# Mutating a minibinder against a DUF4406 domain protein

The starting design was a 72-residue minibinder that laid two helices against its target, a DUF4406 domain-containing protein from Bacillota. All structures and binding changes described here were computed, not measured.

Target sequence: MKLIFIASPYAGDMQKNIEYAKEACRHVLNEGNAFFCPHLLYPQILNDNNPEERELGISLGKEVLAKCDELWAFGDNISSGMFEEIEFARAKGIPVKRIRYPDLAMDIKTNEQTPLRLGMY

Starting design: MSKKERRFKAFVESILAALEFLIETGKNSPNGKEIAREFLRKYAELVDSFDGDSEFKKLAKDAIKDMLKAYS

Folding the sequences together gives this model.
């Protein structure tokens, strides 16, 4: 089991981005991996409108990313925050994988179905 | 509260939120308990990897240990 840093969209519709981040987490779990997902976690814990708390979140994210096995970047677009995370990972020699499935937001509610394998594309 | 303490508090709370998501997702999976245990062990390794011994590292490890009991 690897530890995957999840880079996902931040800007725009916050609720939509949170749901997308949850689907990204589900995808990583279905691939047999653990995750750390800043966009699922930080808006509930840190006040992003406070510059000191925003910097704290970025710093903590980079500290965790430095300990991750890989970074998986989700979505069709790379935000400036995601770009920063990707560049940090590359500088540390951490593998970066791109996941471009907008349909990751598709809701799979039963555990009798085949696990989601959306990273195969 | 110092900057360091706020950072580690945020880290501990992020672990607990991730574990809550894991529990909810895994309860409907045939391998959910095994996946949750492996995930929790991976997070314990992550906690151990941070510099220094702190009260927050101990709290995080104790929380993970308690949750591992729930999945045994």

On the binder's first helix, Arg6 and Arg7 formed salt bridges with target Glu52 and Glu63, respectively. Further along, Phe11 rested on target Leu60 and Val64, and Phe21 on target Lys22, Cys25, Phe35 and Leu40. The second helix set Phe39 against target Leu29, Ala34 and Phe35, while its Tyr43 hydrogen-bonded to the backbone of target Phe35. In the following loop, binder Phe50 met target Glu63 and Val64.

Mutant 1. As far as predicted binding went, K3F with I35V was beneficial. Binder Lys3, on the first helix, had no steady partner, whereas phenylalanine lay against target Glu55, Leu56 and Ser59. Binder Arg7 also gained a hydrogen bond to that serine. Position 35, on the second helix, only grazed the target before and after, so the ring seemed the likelier contributor, though neither mutation was tested alone. This mutant became the working design.

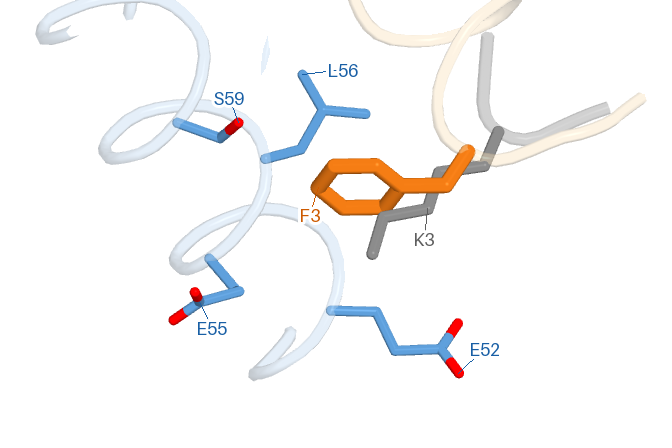
K3F beside target Glu55, Leu56 and Ser59, with the old side chain gray, the new one orange and target residues blue. Throughout, dashed lines are the polar contacts of just the one model drawn; the text goes by what most predictions agree on, which may be fewer bonds.

Mutant 2. F3R, S14A, A44M and F50L, placed in the working design, shifted predicted binding unfavorably. Binder Arg3 merely brushed the patch the ring had covered, Ala14 lost target Phe36, and Leu50 lost target Val64 and Lys67. Binder position 44 had no steady contact in either form. Thinner packing probably mattered, but no single mutation could be blamed, and none was kept.

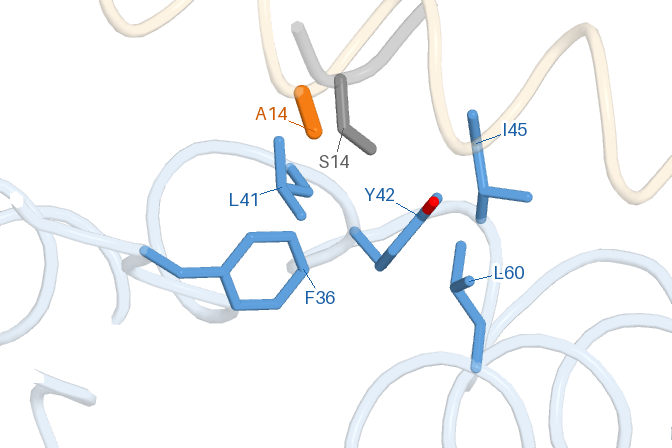
S14A near target Phe36, Leu41 and Tyr42.

Mutant 3. Swapped into the working design, A10L boosted predicted binding. Binder Ala10, on the first helix, had scarcely reached target Ile45, Leu46, Leu56 and Leu60. Leucine settled against all of them and target Tyr42, suggesting that it filled a hydrophobic hollow too deep for a methyl group. The mutation was carried forward.

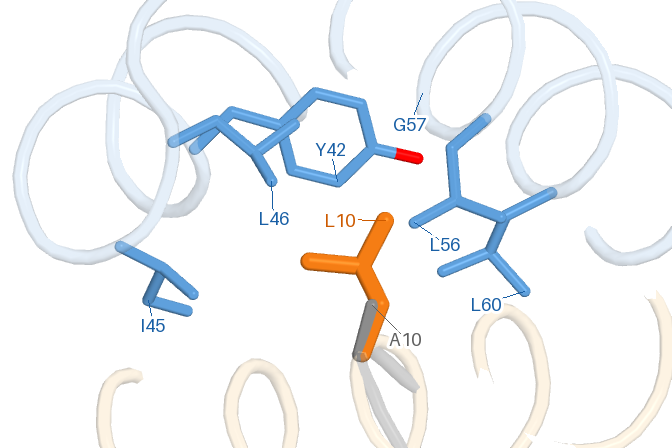
A10L among target Tyr42, Ile45, Leu46, Leu56 and Leu60.

Mutant 4. R7Y with F50W amounted to a large downgrade in predicted binding. Binder Arg7 had supplied a salt bridge to target Glu63 and a hydrogen bond to target Ser59, but the uncharged tyrosine kept only the contact with target Leu60. Binder Trp50 traded the old ring's packing for a hydrogen bond to target Glu63. Binder Phe3 and Leu10 also lost contacts, as though the bulky replacements had unseated the first helix. Both mutations were dropped.

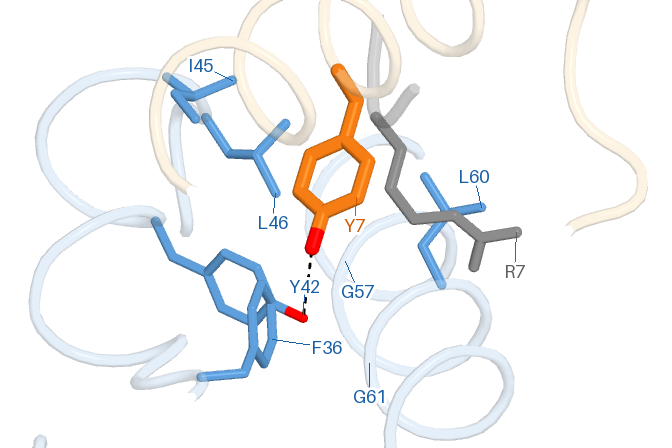
R7Y near target Tyr42, Ile45 and Leu60, with the old binder laid onto the new pose.

Mutant 5. Here is what F3E did to the binder: it sharply lowered predicted affinity. The ring's packing on target Glu55, Leu56 and Ser59 dwindled to a glancing touch on the leucine. Glutamate probably buried less surface and also brought negative charge to an already acidic target helix. Binder Phe3 stayed.

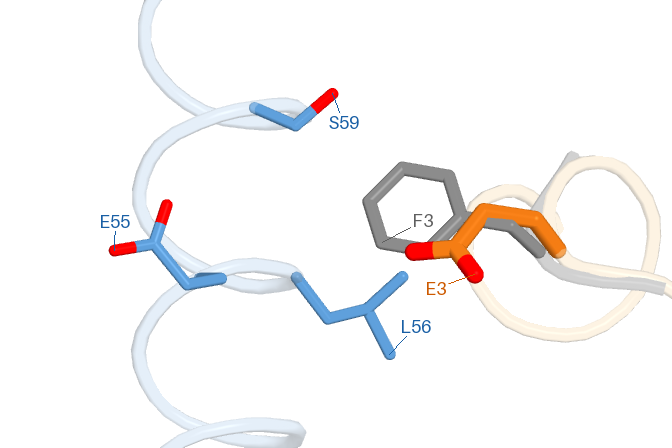
F3E beside target Glu55, Leu56 and Ser59.

Mutant 6. The modelled interface after F39N was plausibly less stable. Binder Asn39 kept target Ala34 and gained a hydrogen bond to the backbone of target Phe35, but gave up packing against that residue and target Leu29. An interface hydrogen bond often just replaces one to water, so it may not have repaid the lost hydrophobic contact. The phenylalanine was retained.

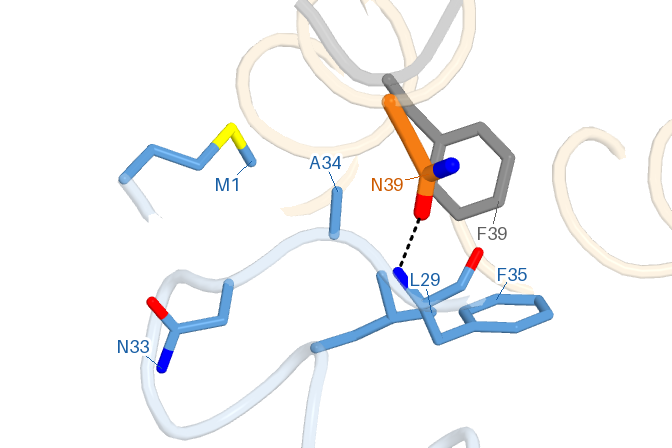
F39N near target Leu29, Ala34 and Phe35.

Mutant 7. For predicted binding, L10E with A17V was highly detrimental. Of the cluster around binder Leu10, glutamate held on to target Ile45 alone. Further along the helix, Val17 reached target Leu40, where alanine had skimmed target Leu41 and Gln44. A charge in a hydrophobic hollow was the likely problem, although the pairing left that unproven. Neither mutation was kept.

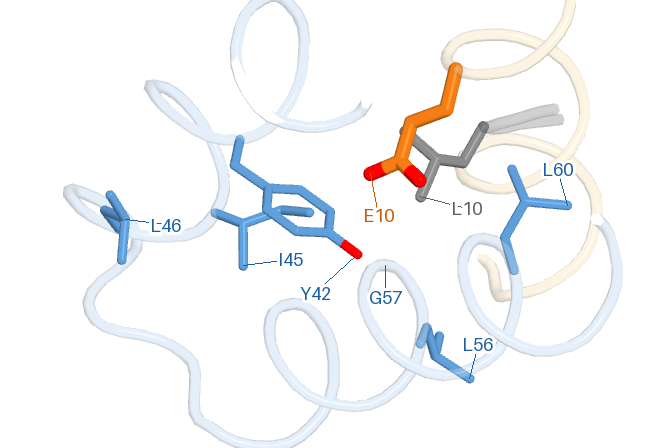
L10E among target Tyr42, Ile45, Leu46, Leu56 and Leu60.

Mutant 8. Placed in the working design, F21D and E38L caused a large unfavorable shift in predicted binding. Binder Phe21 had covered target Lys22, Cys25, Phe35 and Leu40, and binder Glu38 had leaned on target Met1. The mutant could not be positioned reliably, so its contacts were unknown. Aspartate may have been too short to replace the ring, but either mutation could have been responsible, and both were discarded.

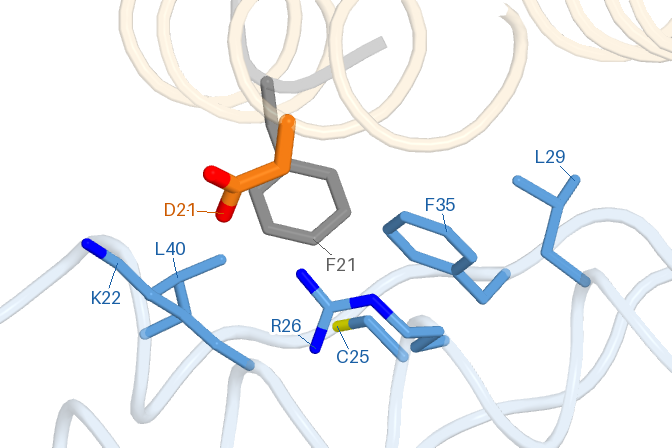
F21D with target Lys22, Cys25, Phe35 and Leu40.

Mutant 9. Swapping in S14E and S49N impaired predicted binding. Binder Glu14 kept serine's partners, target Phe36 and Leu41, and added target Pro38 and a hydrogen bond to the backbone of target Tyr42. On the second helix, Asn49 still touched target Lys67, but the binder's backbone hydrogen bond to it disappeared. That loss, or the cost of partly burying a carboxylate, may have outweighed the added contacts. The working design was unchanged.

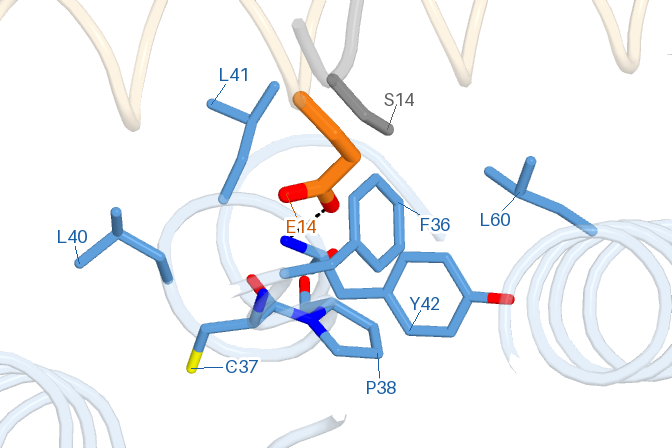
S14E near target Phe36, Pro38, Leu41 and Tyr42.

Mutant 10. R7L with S14A was a steep downgrade in computed binding. Binder Leu7 still lay against target Ser59 and Leu60, but could form neither arginine's hydrogen bond nor its salt bridge to target Glu63. Binder Ala14 lost target Leu41. As in mutant 4, the missing polar bonds were a plausible cause, confounded by a second mutation. Neither was adopted.

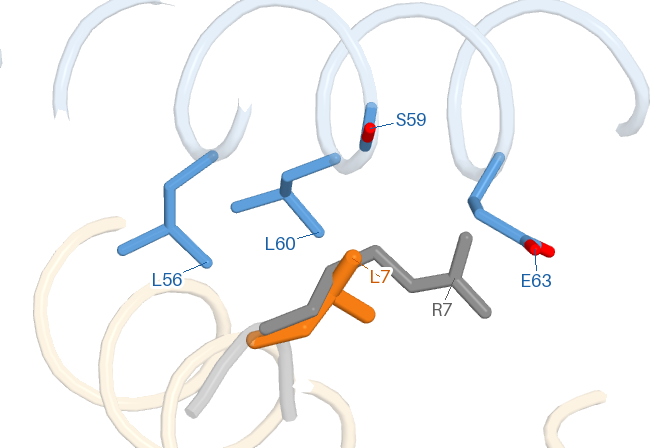
R7L beside target Ser59, Leu60 and Glu63.

Mutant 11. What L22A did to the binder was lower its predicted affinity. Both side chains at this first-helix position touched target Leu29, so the local contacts did not explain the result. Alanine presumably covered less surface, and the distant binder Phe50 also slipped off target Val64 and Lys67. The leucine stayed.

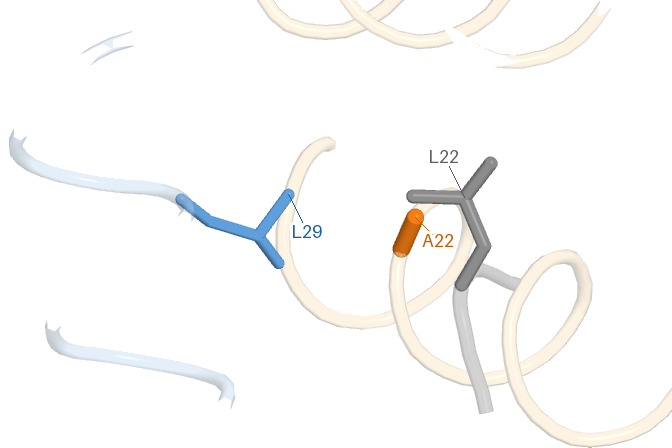
L22A beside target Leu29.

Mutant 12. After L10I, the modelled interface was plausibly far less stable. Isoleucine met the same target residues as leucine, so the identity of its partners could not account for the drop. It branches closer to the backbone, which may have suited the hollow or the helix less well. Binder Leu10 was kept.

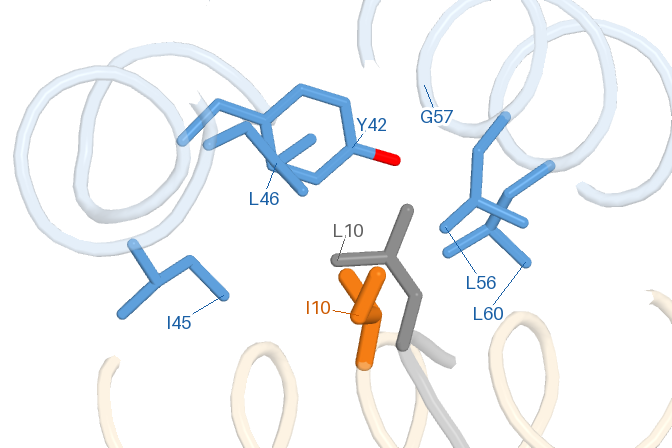
L10I among target Tyr42, Ile45, Leu46, Leu56 and Leu60.

Mutant 13. In terms of predicted binding, F11D, E13Y, F39I and K42R together were severely detrimental. Previously, binder Phe11 had engaged target Leu60 and Val64, binder Glu13 had touched target Ile45, and binder Phe39 and Lys42 had shared target Ala34. No trustworthy arrangement emerged for the mutant. Pointing aspartate at a hydrophobic patch was one suspect among several, and the whole set was dropped.

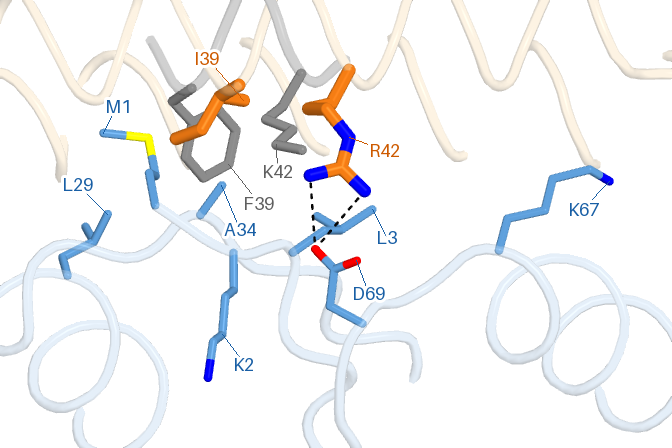
F39I and K42R with target Met1, Leu29, Ala34 and Asp69.

Mutant 14. R7K, placed in the working design, left predicted binding about where it was. Lysine preserved the hydrogen bond to target Ser59, the packing on target Ser59 and Leu60, and the salt bridge to target Glu63. Read alongside the tyrosine and leucine mutants, this suggested that a long, positive side chain was what mattered. With nothing gained, arginine remained.

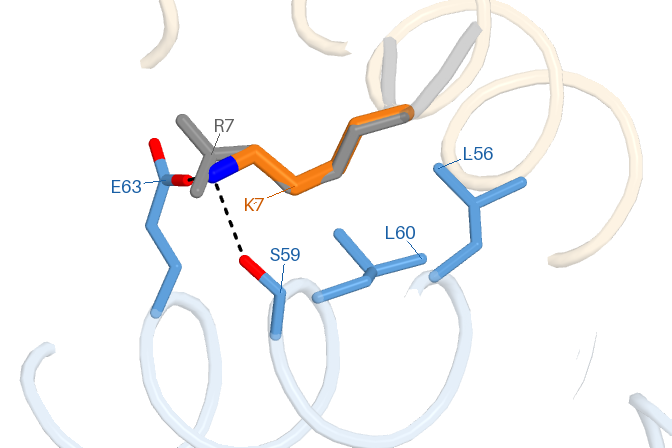
R7K beside target Ser59, Leu60 and Glu63.

Mutant 15. Swapped in alone, K27W did not appreciably alter predicted binding. Binder Lys27, on the first helix, had no steady contact, while tryptophan reached target Leu29. Binder Leu22 and Phe39 already touched that residue, perhaps leaving little to gain. The mutation was not carried forward.

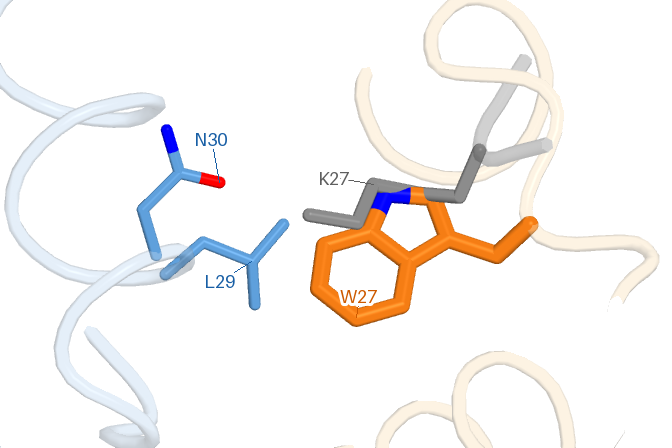
K27W near target Leu29 and Asn30.

Mutant 16. F8Q, A18N, F21E and T25L together were an upgrade to predicted binding. On the binder's first helix, Ala18 had touched target Leu41, whereas Asn18 lay along target Phe35, Phe36 and Cys37 and hydrogen-bonded to the cysteine's backbone. Binder Leu25 reached target Cys25, Arg26, Leu29 and Phe35, where threonine had no steady partner. Binder Glu21 kept the old ring's contacts, perhaps because it is longer than aspartate and its charge suited target Lys22. Binder position 8 stayed off the interface. The credit could not be divided, and all four mutations were kept.

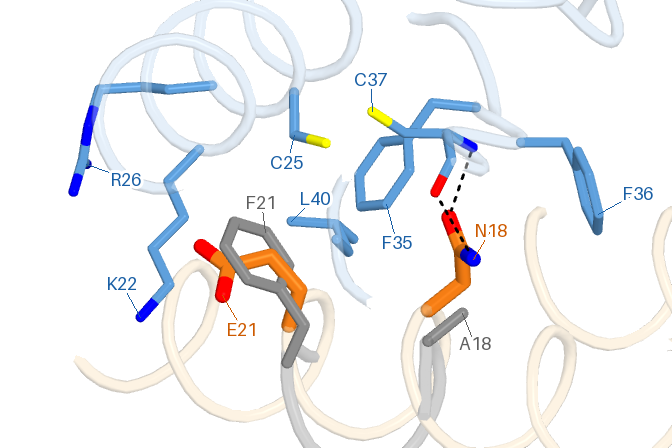
F21E and A18N near target Lys22, Cys25, Phe35, Phe36, Cys37 and Leu40.

Mutant 16 was the best design overall, carrying K3F, F8Q, A10L, A18N, F21E, T25L and I35V. Its interface was modelled with confidence, and its predicted binding was far better than that of the starting design.

Final design: MSFKERRQKLFVESILANLEELIELGKNSPNGKEVAREFLRKYAELVDSFDGDSEFKKLAKDAIKDMLKAYS

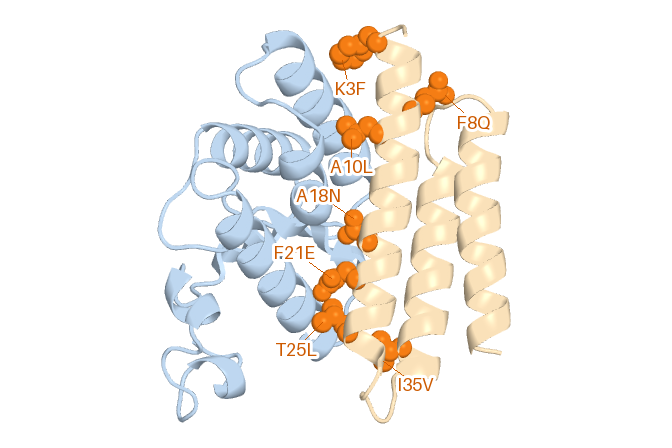
The final complex, with the target pale blue, the binder pale orange and side chains that differ from the start as orange spheres.

The predictions favored a binder whose first helix carried phenylalanine at position 3 against target Leu56 and its neighbors, leucine at 10 in the hydrophobic hollow, and arginine or lysine at 7 facing target Ser59 and Glu63. Around target Leu29 and Phe35, they favored sizeable hydrophobic side chains, namely binder Leu22 and Phe39. Binder Asn18, Glu21 and Leu25 were supported only as a group, together with Gln8. Binder Phe11, Ser14 and Phe50 seemed worth keeping, though they were changed only in combinations.

The predictions argued against glutamate at binder position 3, isoleucine at 10, alanine at 22 and asparagine at 39. Less directly, they disfavored acidic residues at 10, 11 and 14, aspartate at 21 and an uncharged residue at 7. Extra contacts did not reliably help, and side chains that matched the shape and charge of their patch of the target appeared to matter more.